The binder, a nanobody, covers a patch of a tetratricopeptide repeat protein where several helices and their connecting loops come together. The surface mixes small nonpolar side chains, charged ones and stretches of loop backbone.

Target sequence: MPANEREGTLKSLAGEAEQLAEQHSDEADVLVWQGIILASYARERGGLGALGTAGDARDALEKAIEIDPQGLNGSAYVTLGALYDRAPGRPLGFGNSDTAERMFQRALEIRPDGIDVNYYYAAFLKEEGNKQAAREHALRAVNGTARDNRQASDEALRRDAEALHNQL

Starting nanobody: EVQLVESGGGLVKPGGSLRLSCAASGFGISQVPTAWFRQAPGKEREFVSKIRESGLTLYADSVKGRFTISRDNAKNSLYLQMNSLRAEDTAVYYCARKDMHWMTRTKIWGQGTLVTVSS

Folding the sequences together gives this model.
Amino acid sequence: MPANEREGTLKSLAGEAEQLAEQHSDEADVLVWQGIILASYARERGGLGALGTAGDARDALEKAIEIDPQGLNGSAYVTLGALYDRAPGRPLGFGNSDTAERMFQRALEIRPDGIDVNYYYAAFLKEEGNKQAAREHALRAVNGTARDNRQASDEALRRDAEALHNQL
Amino acid sequence: EVQLVESGGGLVKPGGSLRLSCAASGFGISQVPTAWFRQAPGKEREFVSKIRESGLTLYADSVKGRFTISRDNAKNSLYLQMNSLRAEDTAVYYCARKDMHWMTRTKIWGQGTLVTVSS
């Protein structure tokens, strides 16, 4: 799918997720999905608008984990980790490497062999310069088991983890 | 405008010490992670050490116990104390910080300072 079609699709999904979350604002799983969709949209969007969208994603995810600390079986923590890793630091944005580490560690406690958690943590560790640990987590992602209800996305992340492992 | 300027490189004998400095302008040294990298002749640039916003430090295995990263917020500067230097530490040393562009992993680099460890 071309990048401009991905952005348009994600914008439409973000609007639908926002409406659903307004109707179900006390349901943690709905808020986690809102946060995941908004984070994906921020990635495709770019620019200063992306930072605002990423902040909205963070807020939804943080509200969700207040309601249910499992955060949709760890997905909220993986997404929060990626947001804190990739956002600019203060004063421009909310990015923070210490917070990113804490989010990834919580995700690892919940799903230690998950493809998504290990892939995103490996990417974070590579950026941190911890090449040995990055290689170990990338390999764990490569060897992980795809979730039954997320097989397509998890297999795509496995391929990304293979590429990352080969770079390390 | 963001700028990083390294200094303190030079020629030193094996087992000796050097202290590198990196003067930052256009941002506060504690606002984002900052790091030291190095590049030996004919090799790829490699990570040496990083200091996070909190002050947490990270080191490449090859320099642990010999190198110490630090910063001085009042002078807006990053430092690398290099002890027990070896010939394999010979490289151009670069100061770096994260680019403020959203979702990129690019870095802002200084021009580098040469460290030569030789008899």

Structures and binding effects alike are computed here, with nothing measured at the bench. Each variant is made from the incumbent, the best design so far, and compared with it.

## W102->L

Of the starting design and the W102->L variant, the better predicted binder is the start, which remains the incumbent. The change trades a large aromatic ring in the binder's CDR3 loop for a smaller aliphatic group. Neither design has a reliable placement on the target, so contacts cannot explain the loss.

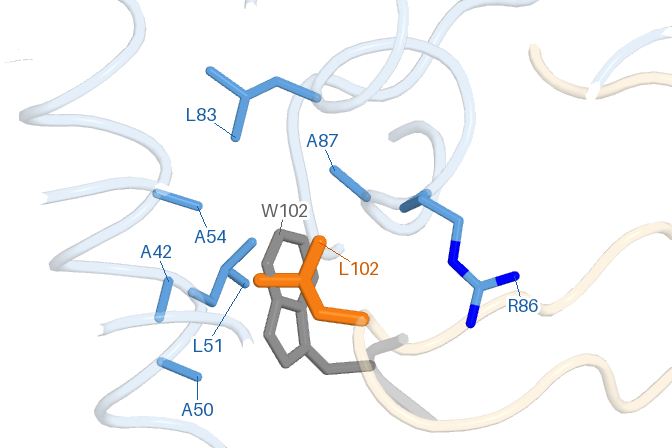
W102->L near target A50, A54, L83 and R86, with the old side chain gray, the new one orange and target residues blue. The close-ups each come from a single predicted structure, whose polar contacts are dashed; some don't hold up in repeat predictions, and the text doesn't count them.

## W102->G and M103->L

If W102->G and M103->L are tested together, they should come out behind the incumbent. One CDR3 side chain disappears, and its flexible neighbor becomes branched. The binding geometry is still uncertain, and neither change can be singled out.

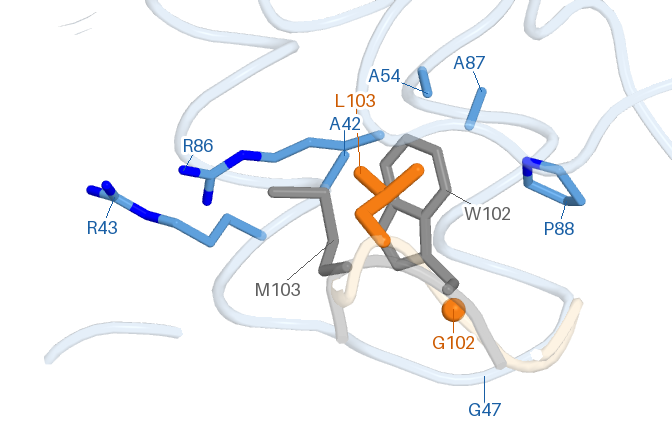
W102->G and M103->L near target A42, A54, R86 and A87.

## L56->Y

For L56->Y, the computed verdict is neutral, and the incumbent stays. Adding a ring and a hydroxyl at this CDR2 position makes no evident difference. Without a dependable model of either complex, we cannot say whether it reaches the target.

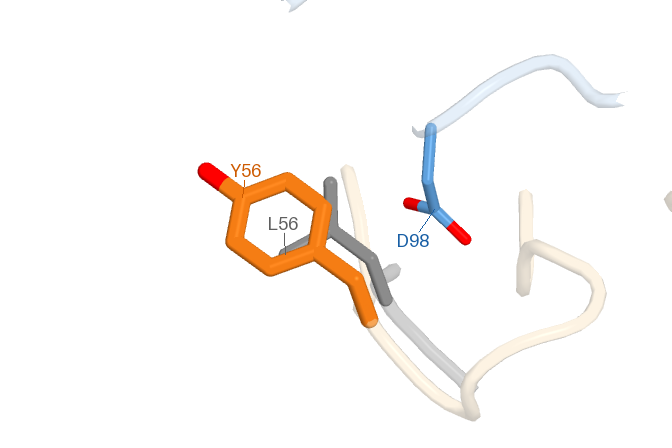
L56->Y shown with target D98.

## M100->N

With M100->N, the binder is predicted to hold the target more firmly, and the variant becomes the incumbent. The complex now has a well-defined geometry: binder N100, in CDR3, rests against target P88 and L92 and hydrogen-bonds to the backbone of G89. A short amide plausibly suits this loop because it can donate a hydrogen bond, which methionine's side chain cannot.

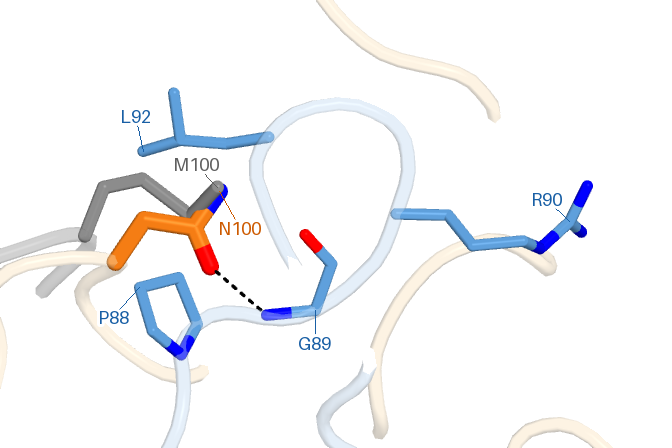
M100->N beside target P88, G89, R90 and L92.

## Q31->M and S54->K

Checked in silico, Q31->M with S54->K looks like a large downgrade. In the incumbent, binder Q31 in CDR1 lies against target R90, and binder S54 in CDR2 hydrogen-bonds to target D98 through both backbone and side chain. Lysine might seem a natural partner for aspartate, but may be too long to replace serine's close bond. The variant cannot be placed reliably, and either change could be responsible.

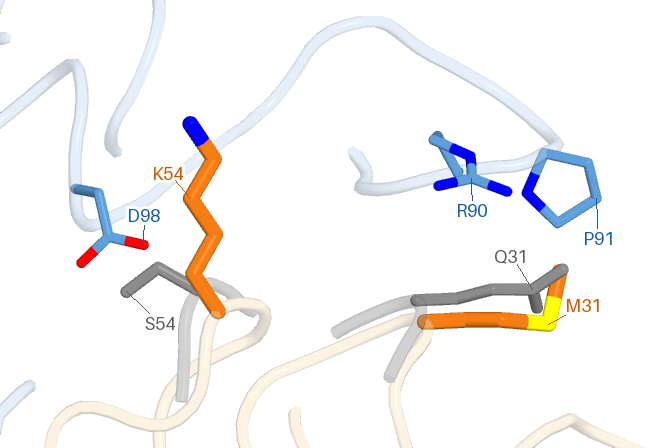
Q31->M and S54->K with target R90, P91 and D98.

## E53->N

With E53->N in place, the binder is expected to underperform the incumbent badly. Binder E53, in CDR2, sits against target N96 and S97 and hydrogen-bonds to the S97 backbone. It also lies near the like charge of target D98, yet the neutral replacement leaves no convincing binding geometry. Glutamate's reach to the backbone probably outweighs that repulsion.

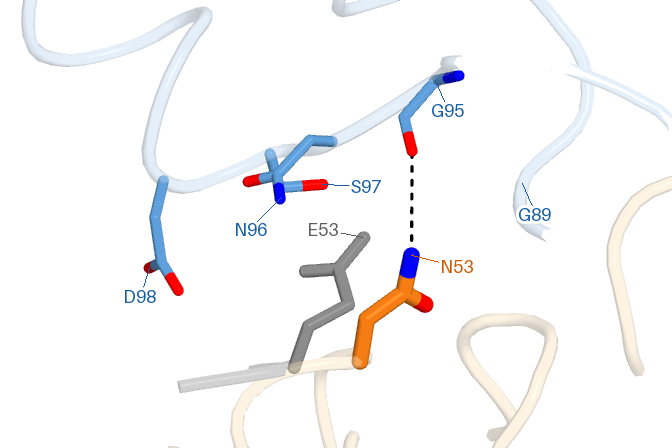
E53->N near target N96, S97 and D98.

## K98->L and R105->Y

Between the incumbent and the variant with K98->L and R105->Y, the better predicted binder is the incumbent. Binder K98 hydrogen-bonds to the backbone of target D85 and A87, whereas leucine makes no lasting contact. Binder R105, also in CDR3, forms a salt bridge with target D85 and bonds to the A123 backbone. Tyrosine trades these for hydrogen bonds to target D85 and R86 while still lying against E127. Two cationic groups go at once, so their costs cannot be separated.

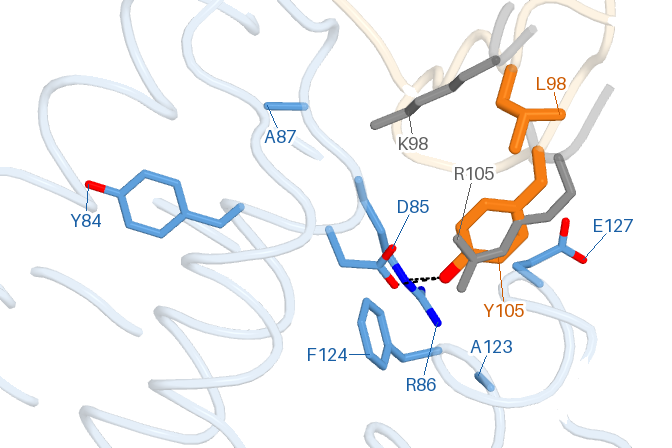
K98->L and R105->Y with target D85, R86, A87, A123 and E127.

## S54->N and R105->K

If S54->N and R105->K are tested, the pair should come out far behind the incumbent. Both changes look conservative, but they alter the binder's partners for target D98 and D85, respectively. Asparagine is bulkier than serine, and lysine keeps arginine's charge without its broad array of hydrogen-bond donors. The variant's placement is too uncertain to show which difference matters.

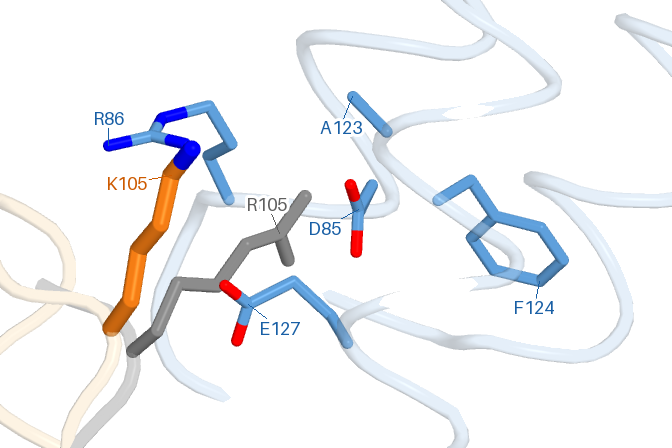
R105->K near target D85, R86, A123 and E127.

## R105->L

Looking at R105->L, the predicted verdict is unfavorable. Leucine still touches target R86, and removes a like-charge pairing with it, but gives up the D85 salt bridge, the A123 backbone bond and the contact with E127. Binder K98 picks up a salt bridge to target D85, apparently without making up the loss. This single change suggests that arginine's polar contacts are worth the nearby repulsion.

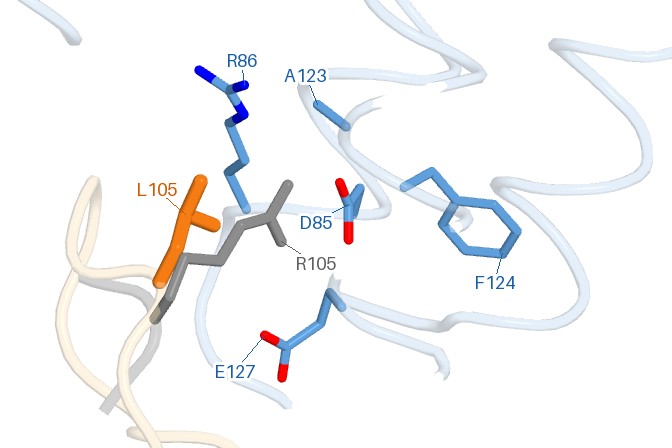
R105->L with target D85, R86, A123 and E127.

## Q31->N and W102->G

With Q31->N and W102->G, the modelled binder grips the target more firmly, and both changes are carried forward. Binder N31 keeps the contact with target R90. Binder W102 spreads across target A42, G46, G47, A54, L83 and R86 through P88, while glycine only grazes G46, G47 and A50. Meanwhile, binder K98 gains bonds to target D85 and S97 but loses its bond to A87, and binder N100 reaches the target D85 backbone.

Removing the ring may let CDR3 settle differently, although neither change is isolated. W102->G also appears in an earlier losing pair, so its company seems to matter.

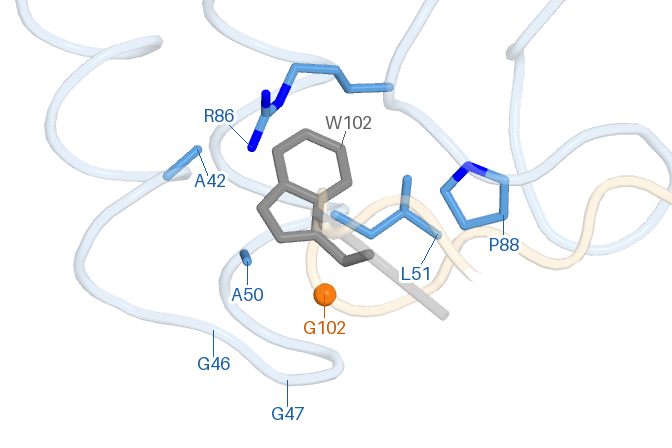
W102->G near target G46, G47, A50, R86 and P88.

## H101->L

Checked in silico, H101->L looks like a large upgrade, and it joins the incumbent. Direct contacts explain little: histidine brushes target P88, and leucine only brushes P88 and L92. Elsewhere, binder N31 gains a hydrogen bond to target R90, and binder K98 exchanges its salt bridge to target D85 and its S97 bond for backbone bonds to target Y84 and A87. Leucine may act indirectly, through the shape of CDR3.

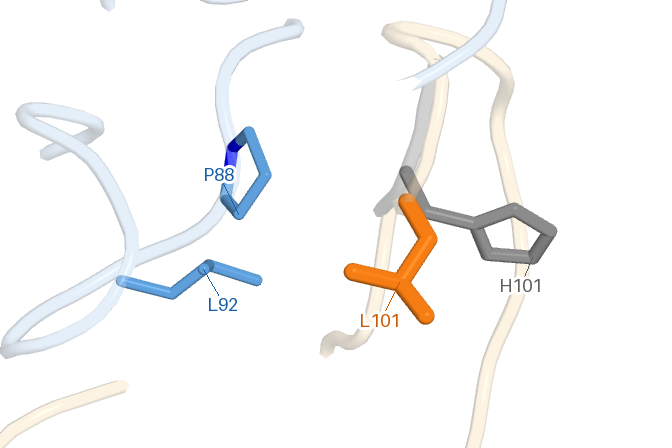
H101->L beside target P88 and L92.

## N100->Y

With N100->Y in place, the binder is predicted to fall far short of the incumbent. By now, binder N100 lies against target R86 and hydrogen-bonds to the backbone of D85 and R86. Tyrosine instead leans on target P88 and L92, and binder K98 loses its bond to target Y84. As with methionine here, a larger, greasier group seems a poor substitute for a small backbone-binding amide.

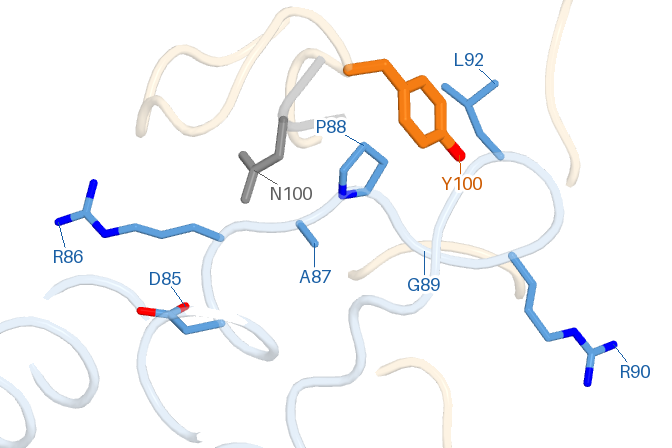
N100->Y with target D85, R86, P88 and L92.

## R52->L

Of the incumbent and the R52->L variant, the incumbent is by far the better predicted binder. Binder R52, in CDR2, forms salt bridges with target D98, E101 and E128. Leucine has neither the charge nor the reach to serve this acidic cluster, which likely explains why the variant has no trustworthy placement.

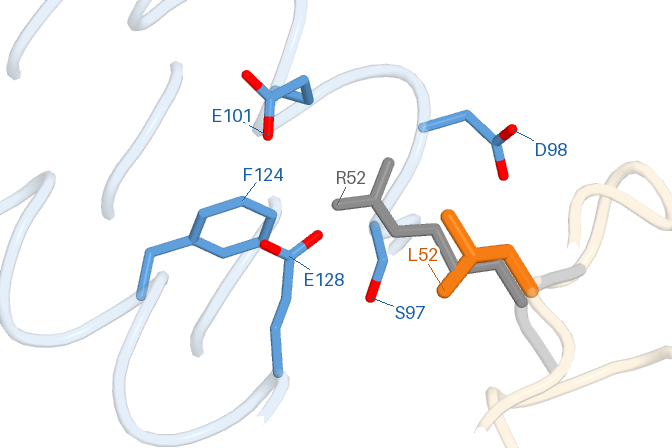
R52->L among target S97, D98, E101 and E128.

## L58->F and T106->E

If tested, L58->F with T106->E should trail the incumbent by a wide margin. Binder L58, in CDR2, rests on target E128, which phenylalanine hardly meets. Binder position 106 makes no stable target contact with either side chain, yet binder K98 and N100 lose backbone bonds to target Y84 and D85, respectively. The new charge may disturb CDR3, but this pair alone cannot assign the blame.

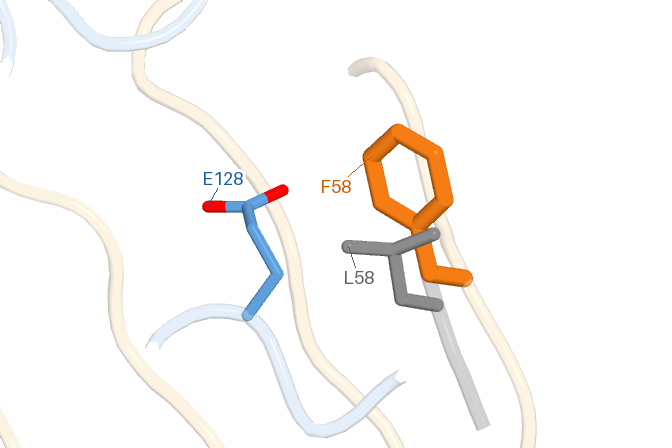
L58->F beside target E128.

## M103->Q

For M103->Q, the computed verdict is strongly unfavorable. Binder M103 nestles against target A50, A54, R86 and A87. Glutamine keeps only R86, and binder K98 loses its bonds to target Y84 and A87. The two side chains are similar in length, so the likely problem is polarity: alanine methyl groups offer an amide no hydrogen-bond partner.

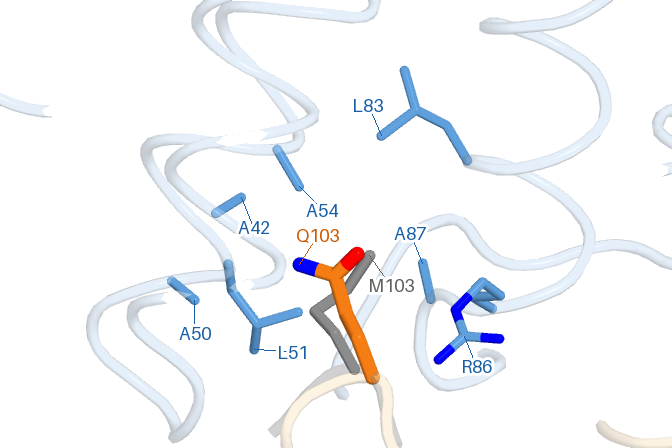
M103->Q near target A50, A54, R86 and A87.

## K98->R and N100->S

With K98->R and N100->S, the binder is expected to hold the target far less firmly. Binder K98 bonds to the backbone of target Y84, D85 and A87; arginine keeps only D85, adding a salt bridge there. Serine loses asparagine's bonds to the target backbone and just skims P88 and L92. Neither change is isolated, but an extra salt bridge apparently cannot replace this network.

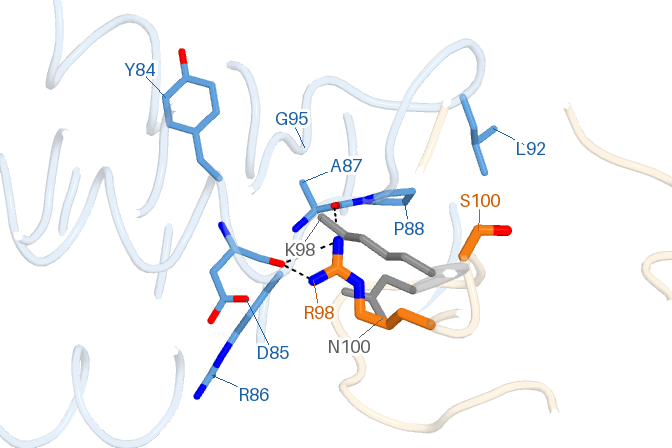
K98->R and N100->S with target Y84, D85, R86 and A87.

## M103->L and T106->E

In silico, M103->L with T106->E looks like a severe downgrade. Leucine retains contact with target A54, R86 and A87 and exchanges A50 for A42. Binder E106 again finds no steady partner, and binder K98 and N100 lose the same backbone bonds as in the other T106->E variant, which suggests a shared cause.

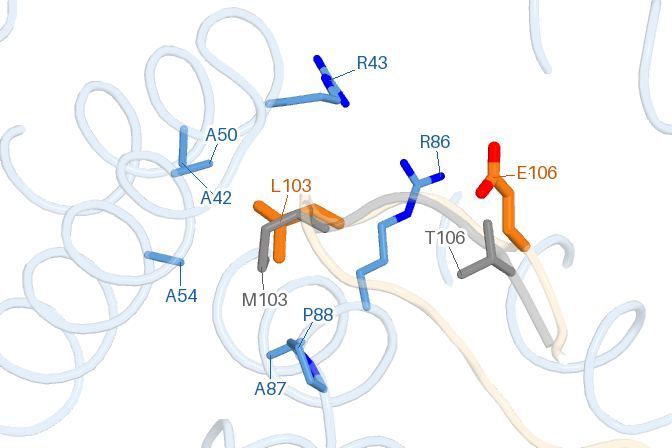
M103->L and T106->E with target A42, A50, A54, R86 and A87.

## M103->L

With M103->L alone, the binder is predicted to match the incumbent, which stays. Leucine fits against target A42, A50 and A87, and its backbone hydrogen-bonds to R86, so the alanine patch seems to accept either nonpolar side chain. The preceding loss therefore points to T106->E, alone or in combination with leucine.

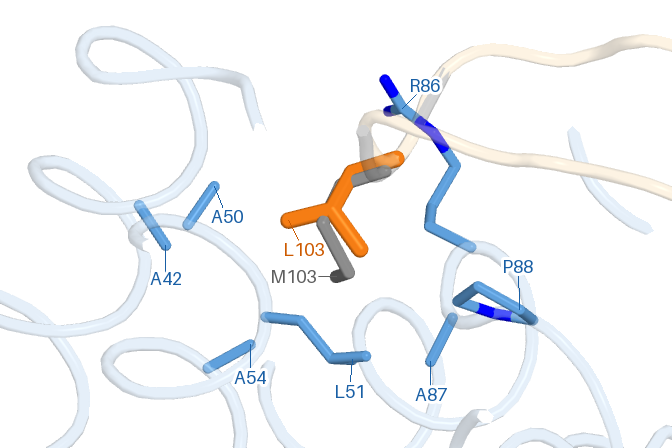
M103->L near target A42, A50, R86 and A87.

## The design and its target

The best design carries Q31->N, M100->N, H101->L and W102->G. It is predicted to bind far better than the start, with a confidently modelled interface.

Final sequence: EVQLVESGGGLVKPGGSLRLSCAASGFGISNVPTAWFRQAPGKEREFVSKIRESGLTLYADSVKGRFTISRDNAKNSLYLQMNSLRAEDTAVYYCARKDNLGMTRTKIWGQGTLVTVSS

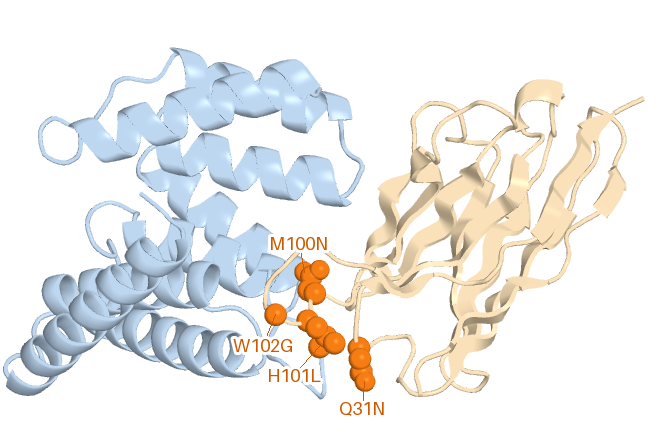
The whole final complex, with the target pale blue, the binder pale orange and side chains that differ from the start as orange spheres.

The predictions favor positive charge facing the target's acids. Binder R52 engages target D98, E101 and E128, and binder R105 pairs with target D85. Binder K50 and K107, never varied, add salt bridges to target E128 and E127. Along the target backbone from Y84 to A87, the favored hydrogen-bond donors are binder K98 and N100, while binder E53, S54 and N31 bond to target S97, D98 and R90, respectively.

The target's alanine patch suits methionine or leucine at binder position 103. Beside it, leucine is favored at 101, and glycine at 102 when paired with N31, though both touch the target only lightly. The predictions argue against replacing binder R52 or R105 with leucine, swapping E53 for asparagine, putting bulk at 100 or a polar amide at 103, and probably against a negative charge at 106.